Mutating a minibinder against a Myxococcia nitroreductase family oxidoreductase

The target is a nitroreductase family deazaflavin-dependent oxidoreductase from Myxococcia, possibly just one domain of it.

Target sequence: MPNIRWLLALITRLHRFVYLKTGGRLGHRLGGQPMLLLHTVGRKSGQPRITPLLYVPDGDRWLVVASNAGDARPPAWWLNLREAGQGAIQVGRERHEVDARAADEAERPALWAKACAQYPNYATYEQRTERPIPVVVLTRRSA

Starting binder: KKKKKKKKSAAELMREFDEENGYDPEEYESNPGSNPPYAGLSEEEAIDLALDFARVDPELREFVIEELAKAAQ

Predicted starting complex, target first:
């Protein structure tokens, strides 16, 4: 199993490609979970970044969890998104400009519970790290 | 579509896509496959998923098959 990491990187690249090229017809669901593409700008490089992420619907908002599968370091997409305070997402065929923030202490417990109800493995990831795992709230930007 | 305009190799197609959409070694070093639901895949499941994604484009499928064959060497 030593080369699984390489294969997972290949899958990520393929997922981005397929999602974009089919306009979200393929790749918007995976393993029964809804997926979006998060568009950010690398905070150091200035380069565009596209990351496929599981999302949790929350009314007219989207939740994405910066778990990094329980790694001690936050995922790069969250650092980029936090720096900018905004980004864009593609959800199926729809594209939205969004504001982004971490859930505050008052709301996080409910949002975390909602995320774990949809994808129970988040609770496992929480056990792997002492880092608090952000629940990131994406809100559509209106004019 | 765009893939039919030129006889690009599968490797060239993926390289161009990565260049257009930004490739960040830090992202791949710390995050490859860490997004649900990839994180729990077995090797067999991951291969199946890669081949399934590649069905959209015969040249992309060839690229994936070639990469898998190299890894099996």
């Amino acid at each position: 199993m030593p080369n699984i990491r390489w294969l997972l990187a290949l899958i990520t690249r393929l997922h981005r490609f397929v999602y974009l090229k089919t306009g979200g017809r393929l790749g918007h669901r995976l393993g029964g979970q809804p997926m979006l593409l998060l568009h950010t700008v690398g905070r150091k490089s200035g380069q565009p970044r596209i990351t496929p992420l599981l999302y949790v619907p929350d009314g007219d908002r989207w939740l994405v969890v910066a778990s990094n599968a329980g790694d001690a370091r936050p995922p790069a997409w969250w650092l980029n998104l936090r720096e900018a305070g905004q980004g864009a997402i593609q959800v199926g065929r729809e594209r939205h400009e969004v504001d982004a923030r971490a859930a505050d202490e008052a709301e996080r417990p409910a949002l975390w519970a909602k995320a774990c109800a949809q994808y129970p493995n988040y609770a496992t990831y929480e056990q792997r790290t002492e880092r608090p795992i952000p629940v990131v709230v994406l809100t559509r930007r209106s004019a | 579509k765009k893939k039919k305009k030129k006889k690009k190799s599968a490797a060239e197609l993926m390289r161009e896509f990565d260049e257009e959409n930004g490739y960040d070694p830090e992202e791949y070093e710390s995050n490859p496959g860490s997004n649900p639901p990839y994180a729990g895949l077995s090797e067999e499941e991951a291969i199946d998923l890669a081949l399934d994604f590649a069905r959209v484009d015969p040249e992309l499928r060839e690229f994936v098959i070639e990469e898998l064959a190299k890894a099996a060497q």

Every structure and binding outcome here comes from computation, with nothing measured in the lab.

1. Consider E27Q/D57Y in the starting binder, where E27 only grazes target R49 and T51, and D57 grazes target F17. The pair is predicted to improve binding, and it becomes the working design. Q27 hydrogen bonds to target R49 and rests against A76, while Y57 lies across target F17, V18, K21 and T22. A ring probably suits that largely nonpolar helix surface better than a short carboxylate, though either mutation could be responsible.

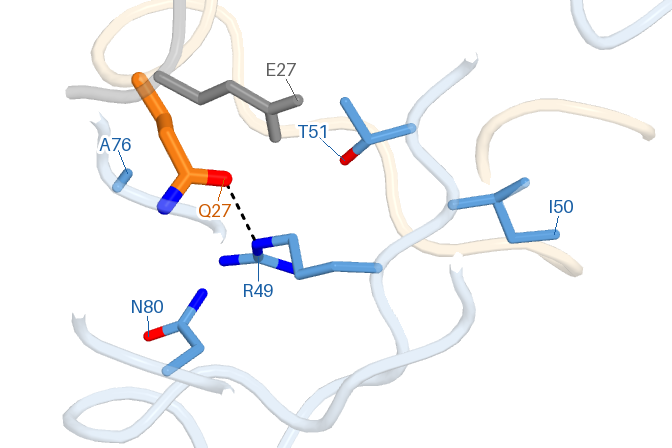
E27Q near target R49, T51 and A76, with the old side chain in gray, the new one in orange and target residues in blue. In every panel, a dashed line is a polar contact in that particular model; only those that persist from model to model count as bonds in the text.

2. In S30K/N35Y/F53Y, binder S30 starts with a backbone hydrogen bond to target R5, N35 touches target L53, and F53 sits against target L14, H15 and V18. Following these mutations, the binder is expected to bind more weakly than the working design. K30 bonds through its backbone to target R73 instead, Y35 adds target T12, T51 and P52, and Y53 keeps the same neighbors. Burying the Y53 hydroxyl may be costly, but the contacts show no clear cause.

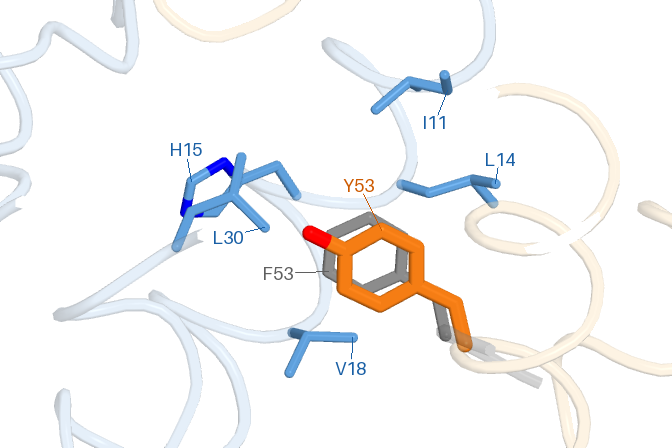
F53Y beside target L14, H15 and V18.

3. Binder S34 leans on target N68, and L68 is only loosely in touch with target W6, L7 and L10. S34Q/L68I in the binder leaves predicted binding about as is, so the working design stays. Q34 only brushes target N68, and I68 remains marginal near W6 and L10. Neither seems to add or remove much.

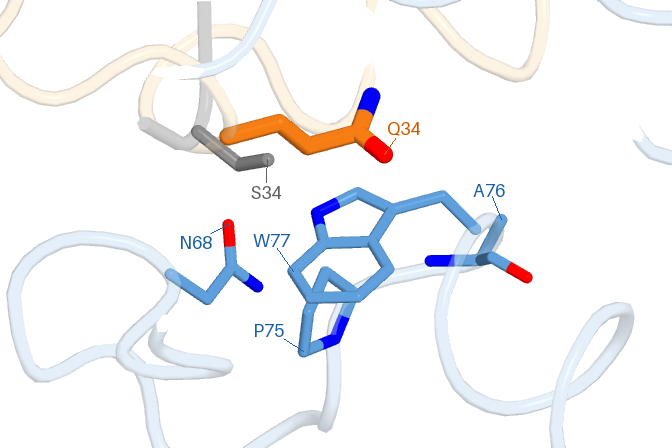
S34Q with target N68, P75, A76 and W77.

4. F17Y/D24P/L49F changes binder F17, which lies against target R16, F17 and L20, D24, which forms a salt bridge with target R49, and L49, which meets target I11 and L30. What this does, basically, is reduce predicted binding relative to the working design. Y17 loses target R16, P24 hardly reaches R49, and F49 keeps the leucine's partners. The missing salt bridge is a plausible cost, and proline may also strain the loop.

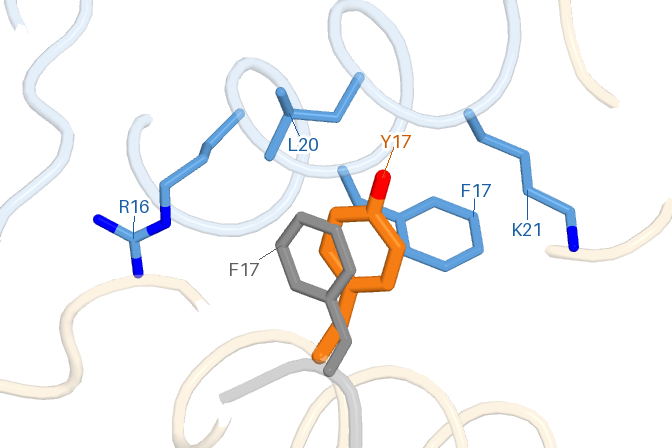
F17Y beside target R16, F17 and L20.

5. Binding is next examined for Y23E/Y57F/F63Y. Beforehand, binder Y23 touches target R13, Y57 covers target F17, V18, K21 and T22, and F63 contacts target L10 and L14. The computed result is a loss relative to the working design. F57 and Y63 keep their partners, and Y63 adds a hydrogen bond to target R13. However, E23 only skims target R16 and R49, and binder Q27 loses its bond to R49. Removing the ring at 23 may loosen that stretch of the binder.

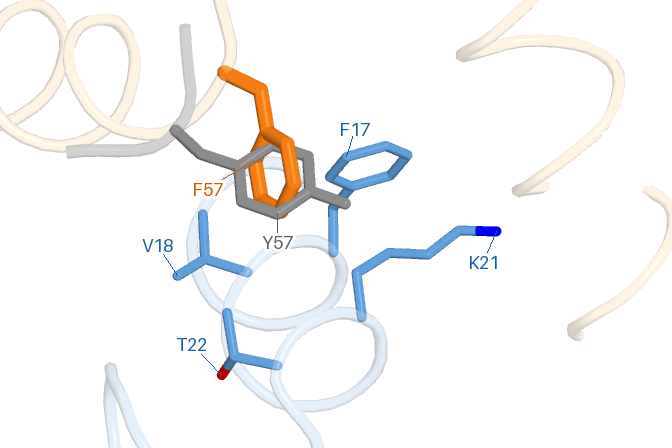
Y57F against target F17, V18, K21 and T22.

6. Take L41V/E43Q/F63W, where binder L41 grazes target I4, L8 and I11, E43 contacts target I4 and L7, and F63 contacts target L10 and L14. If tested, it should come out behind the working design, going by the prediction. V41 stays peripheral, and Q43 keeps target L7 and hydrogen bonds to the P2 backbone. W63 trades target L14 for R13, while binder Y57 loses V18 and T22. The larger ring may fit poorly along this helix.

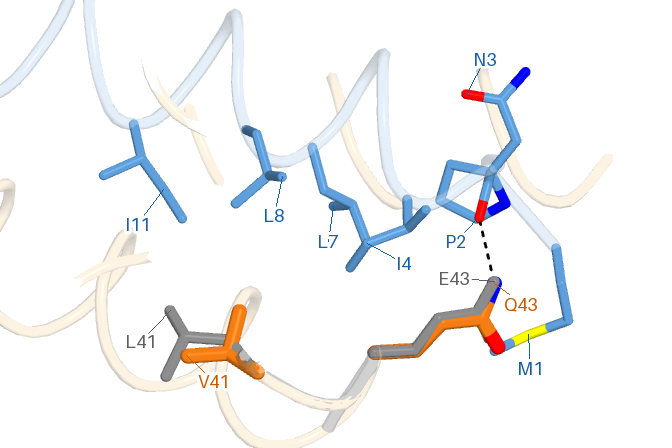
E43Q and L41V near target P2, I4, L7 and L8.

7. Consider D18L/A46S/Y57F. Binder D18 forms salt bridges with target R13 and R16, A46 touches target L7, and Y57 covers the patch from target F17 to T22. Predicted binding falls far below that of the working design. L18 merely brushes target L20, S46 keeps L7, and F57 loses target F17. Y57F also appears in the milder loss of mutant 5, so the likeliest suspect is D18L, which deprives the arginines of an acidic partner.

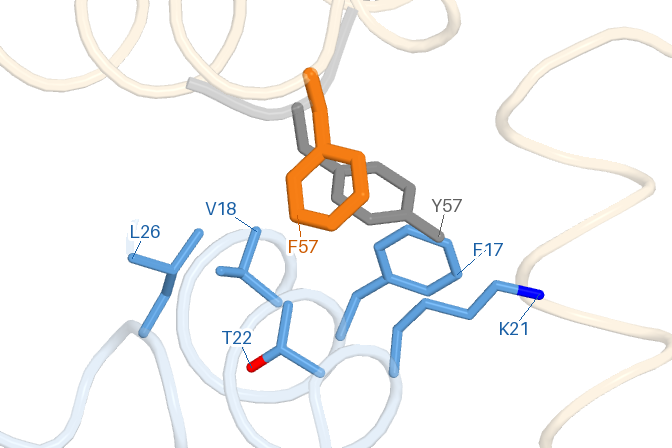
Y57F with target F17, V18, K21, T22 and L26.

8. In E29F/E43D, binder E29 starts with a backbone hydrogen bond to target R5, and E43 lies against target I4 and L7. Following the swap, modelled binding is about as strong as before, and the working design is unchanged. F29 keeps the backbone bond and adds target W6, while D43 touches P2 in place of I4 and L7. The changes may offset each other, or both may matter little.

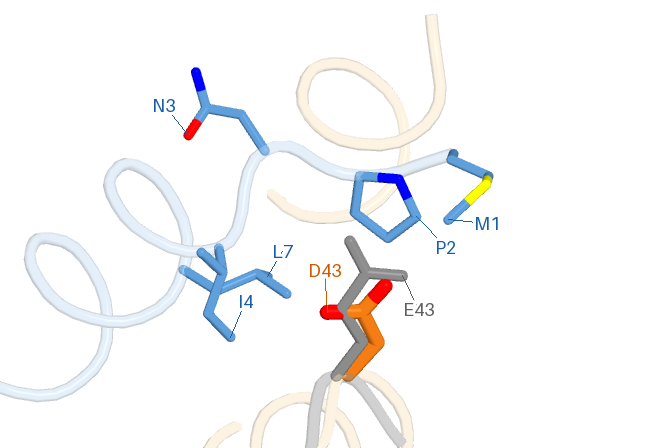
E43D near target P2, I4 and L7.

9. Binder F17 rests on target R16, F17 and L20, L60 on target L14 and F17, and E67 on target W6 and L10. F17Q/L60V/E67Q in the binder greatly weakens predicted binding compared with the working design. Q17 loses target R16 but gains a hydrogen bond to the target F17 backbone, and V60 and Q67 keep the old partners. Both 17 and 60 now offer less hydrophobic surface around target F17, which a new hydrogen bond probably cannot make up for.

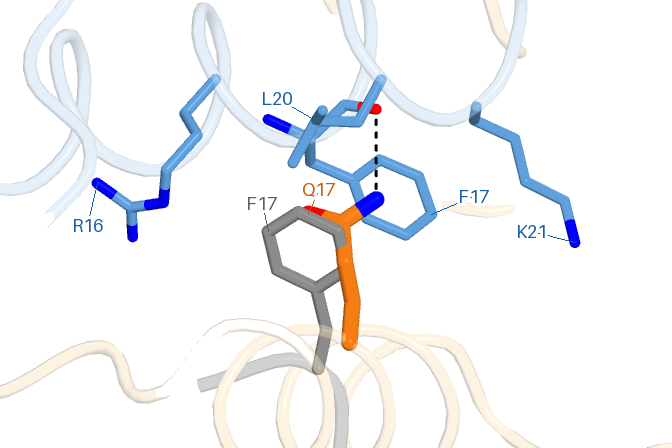
F17Q beside target R16, F17, L20 and K21.

10. D24S/F53L replaces the binder's salt bridge partner for target R49 and the ring that meets target L14, H15 and V18. What that does, basically, is lower computed binding relative to the working design. S24 scarcely touches target R49, and L53 no longer reaches V18. As in mutant 4, losing the acid at 24 accompanies a loss, though the smaller side chain at 53 could explain it too.

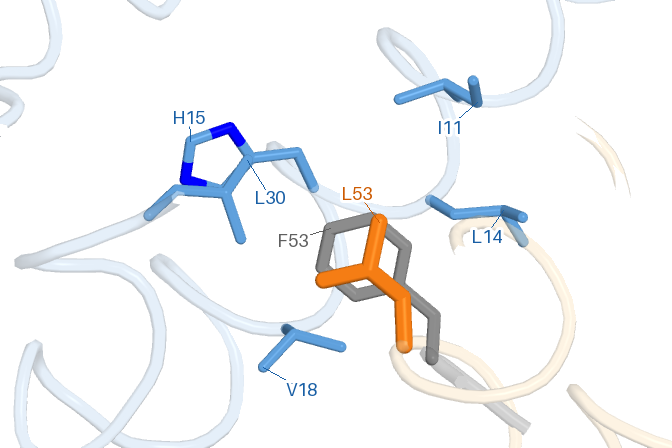
F53L with target L14, H15 and V18.

11. The next variant examined is P32W/F63K. Binder P32 sits against target R5, L8 and A9, and F63 against target L10 and L14. The predicted result is a large loss relative to the working design. The binder shifts on the target, W32 keeps only R5, and K63 finds no lasting partner. Lysine is probably a poor match for leucines with target R13 nearby, and tryptophan may be too bulky for the loop.

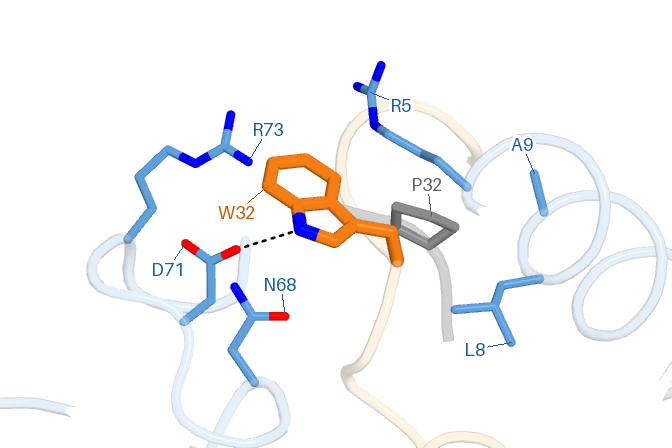
P32W near target R5, L8 and A9.

12. In A50R/F53Y, binder A50 starts in light contact with target L10, I11 and L14, next to where F53 meets target L14, H15 and V18. If tested, this mutant should land far behind the working design, according to the prediction. No reliable bound arrangement emerges, so there are no new contacts to read. Since mutant 2 still docks with F53Y, the likelier problem is a long, charged arginine in a tight nonpolar space.

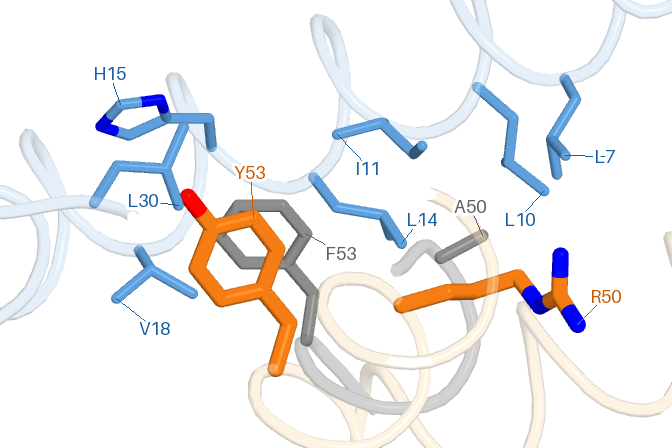
F53Y and A50R with target L10, I11, L14, H15 and V18.

13. Consider F53L/F63Y/E67M, with binder F53 initially on target L14, H15 and V18, F63 on target L10 and L14, and E67 on target W6 and L10. This set is predicted to worsen binding sharply against the working design. L53 keeps its partners this time, Y63 hydrogen bonds to target R13 but loses L14, and M67 loses L10. Thinner coverage of the target's leucines may contribute, although the contacts do not fully explain so large a drop.

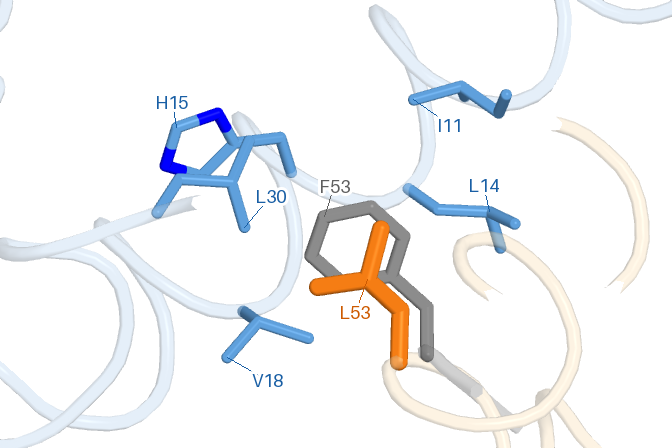
F53L among target I11, L14, H15, V18 and L30.

14. F17A/G22D/L60F alters binder F17, on target R16, F17 and L20, G22, which skims target R16 and P48, and L60, on target L14 and F17. Following these mutations, the binder is expected to bind far more weakly than the working design. It cannot be placed on the target with any certainty. Losing the ring at 17 would fit mutants 4 and 9, but the loop may also need its glycine, and F60 may crowd its neighbors.

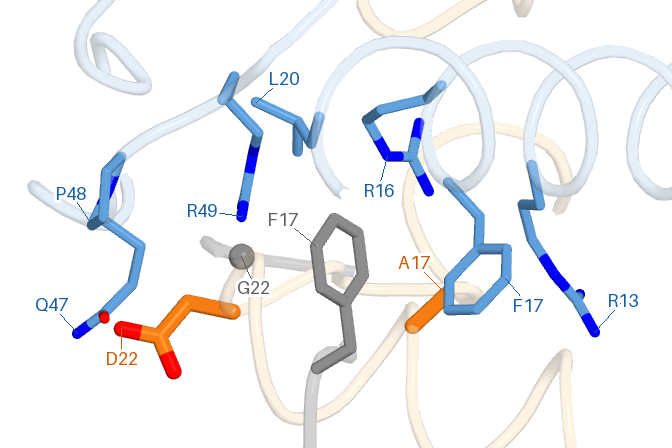
G22D and F17A with target R16, F17, L20 and P48.

15. Binder A50 lightly touches target L10, I11 and L14, F63 rests on L10 and L14, and L68 grazes target W6, L7 and L10. A50G/F63Y/L68I in the binder weakens predicted binding relative to the working design. G50 and I68 remain marginal, and Y63 again bonds to target R13. That bond has now appeared in three losing mutants, so it seems to be worth little. Glycine may also destabilize the binder helix, whereas L68I was tolerated in mutant 3.

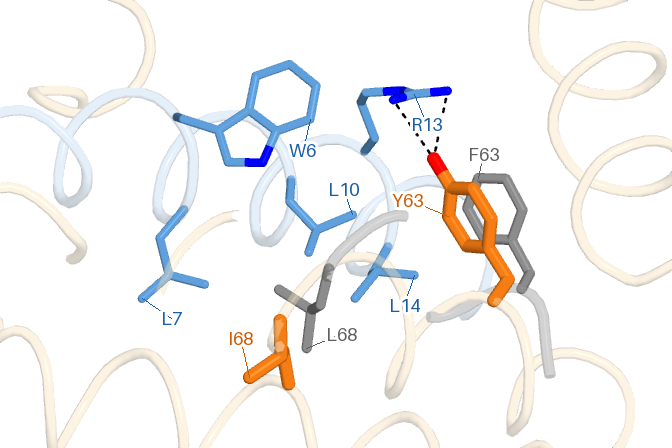
F63Y and L68I along target W6, L7, L10, R13 and L14.

16. P32L/E67L replaces binder P32, which contacts target R5, L8 and A9, and E67, which contacts target W6 and L10. What it does, basically, is reduce modelled binding below that of the working design. L32 loses target A9, and L67 loses L10, as M67 did. Together with mutant 11, this suggests that position 32 has little room for a bigger side chain, though neither mutant isolates it.

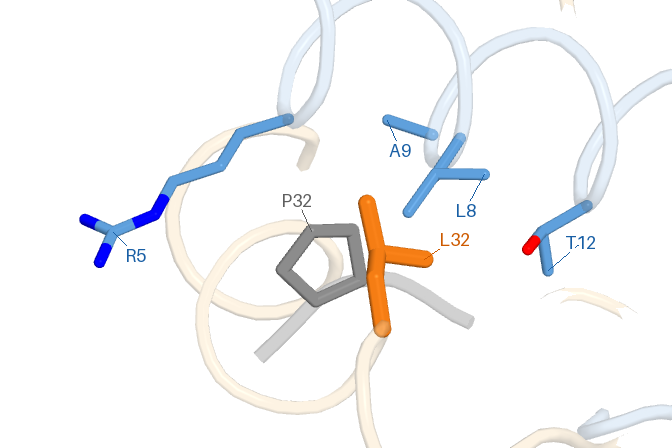
P32L beside target R5, L8 and A9.

17. Binding is now examined for E29M/P37L/E43P. Binder E29 bonds through its backbone to target R5, P37 touches target L30 and M35, and E43 touches target I4 and L7. The predicted result is a gain, and this becomes the working design. M29 lies against target R5, W6 and A9, L37 adds Y119 to the proline's partners, and P43 meets M1 and I4. Added nonpolar contact probably helps, and proline often suits the start of a helix. The neutral mutant 8 also had a hydrophobic residue at 29, so that alone may not be enough.

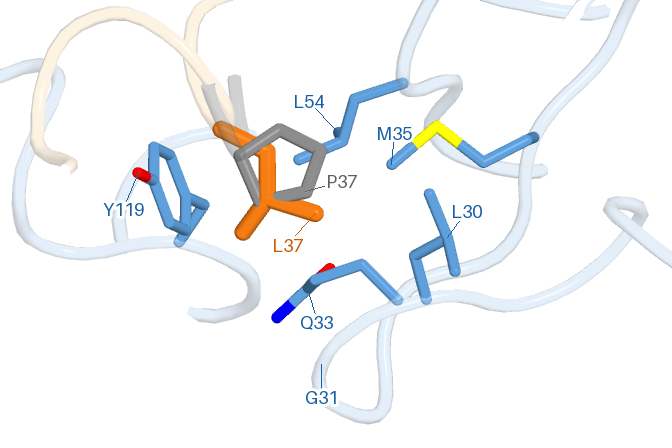
P37L with target L30, M35 and Y119.

18. Take S30R/N31D/P32A. Binder S30 grazes target R73, N31 touches target P75 and A76 and hydrogen bonds to the A76 backbone, and P32 contacts target R5 and L8. If tested, it should come out ahead of the working design, as computed, and it is carried forward. R30 makes backbone hydrogen bonds with target R5 and N68, bonds to the P74 backbone, and lies against R73 despite their like charges. D31 bonds to the backbones of both target A76 and W77, while A32 keeps only R5. The richer hydrogen bonding probably outweighs the repulsion, with the carboxylate well suited to backbone NH groups.

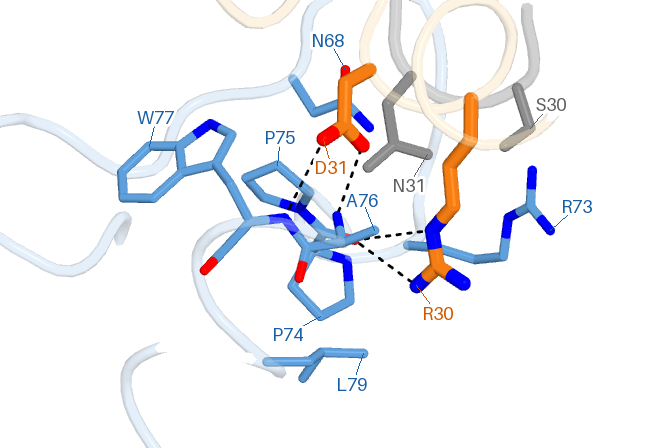
N31D and S30R with target N68, R73, P74, P75, A76 and W77.

The best design overall is mutant 18, which carries E27Q/E29M/S30R/N31D/P32A/P37L/E43P/D57Y and is predicted to bind far better than the starting binder, with a confidently modelled interface.

Final binder: KKKKKKKKSAAELMREFDEENGYDPEQYMRDAGSNPLYAGLSPEEAIDLALDFARVYPELREFVIEELAKAAQ

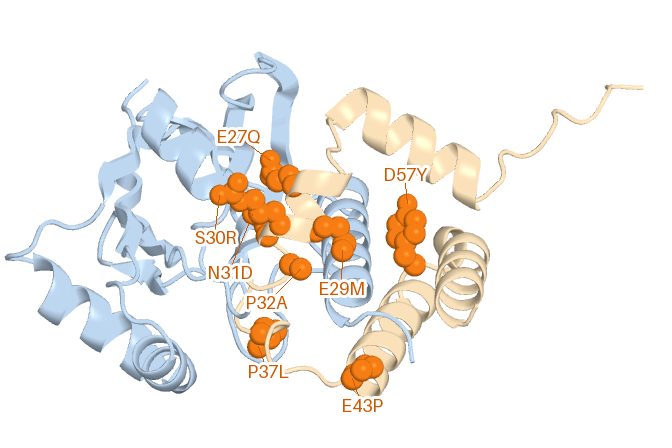
The whole final complex, with the target in pale blue, the binder in pale orange and side chains that differ from the start as orange spheres.

So what does this target want? Every mutant combines several mutations, so single positions are judged by inference. Mostly, the predictions favor close nonpolar cover of the target's N-terminal helix. That means phenylalanine at binder 17, 53 and 63, leucine at 60 and tyrosine at 57, spread over target L10, L14, F17, V18 and L20, with a small alanine at 50. They also favor acids facing the target's arginines, with binder D18 at R13 and R16, and D24 at R49.

Around that core, the predictions favor hydrogen bonding side chains at binder 27, 30 and 31, for target R49 and the backbone from P74 to W77. Nonpolar residues suit binder 29, 37 and 43, and binder Y38, never mutated, holds target I11, H15 and L30 from start to finish. They disfavor shrinking the rings at binder 17 and 53, removing the acids at 18 and 24, putting a positive charge at 50 or 63, and adding bulk at 32. Extra hydroxyls on the core phenylalanines and hydrophobic replacements for binder E67 appear only in mutants predicted to bind worse.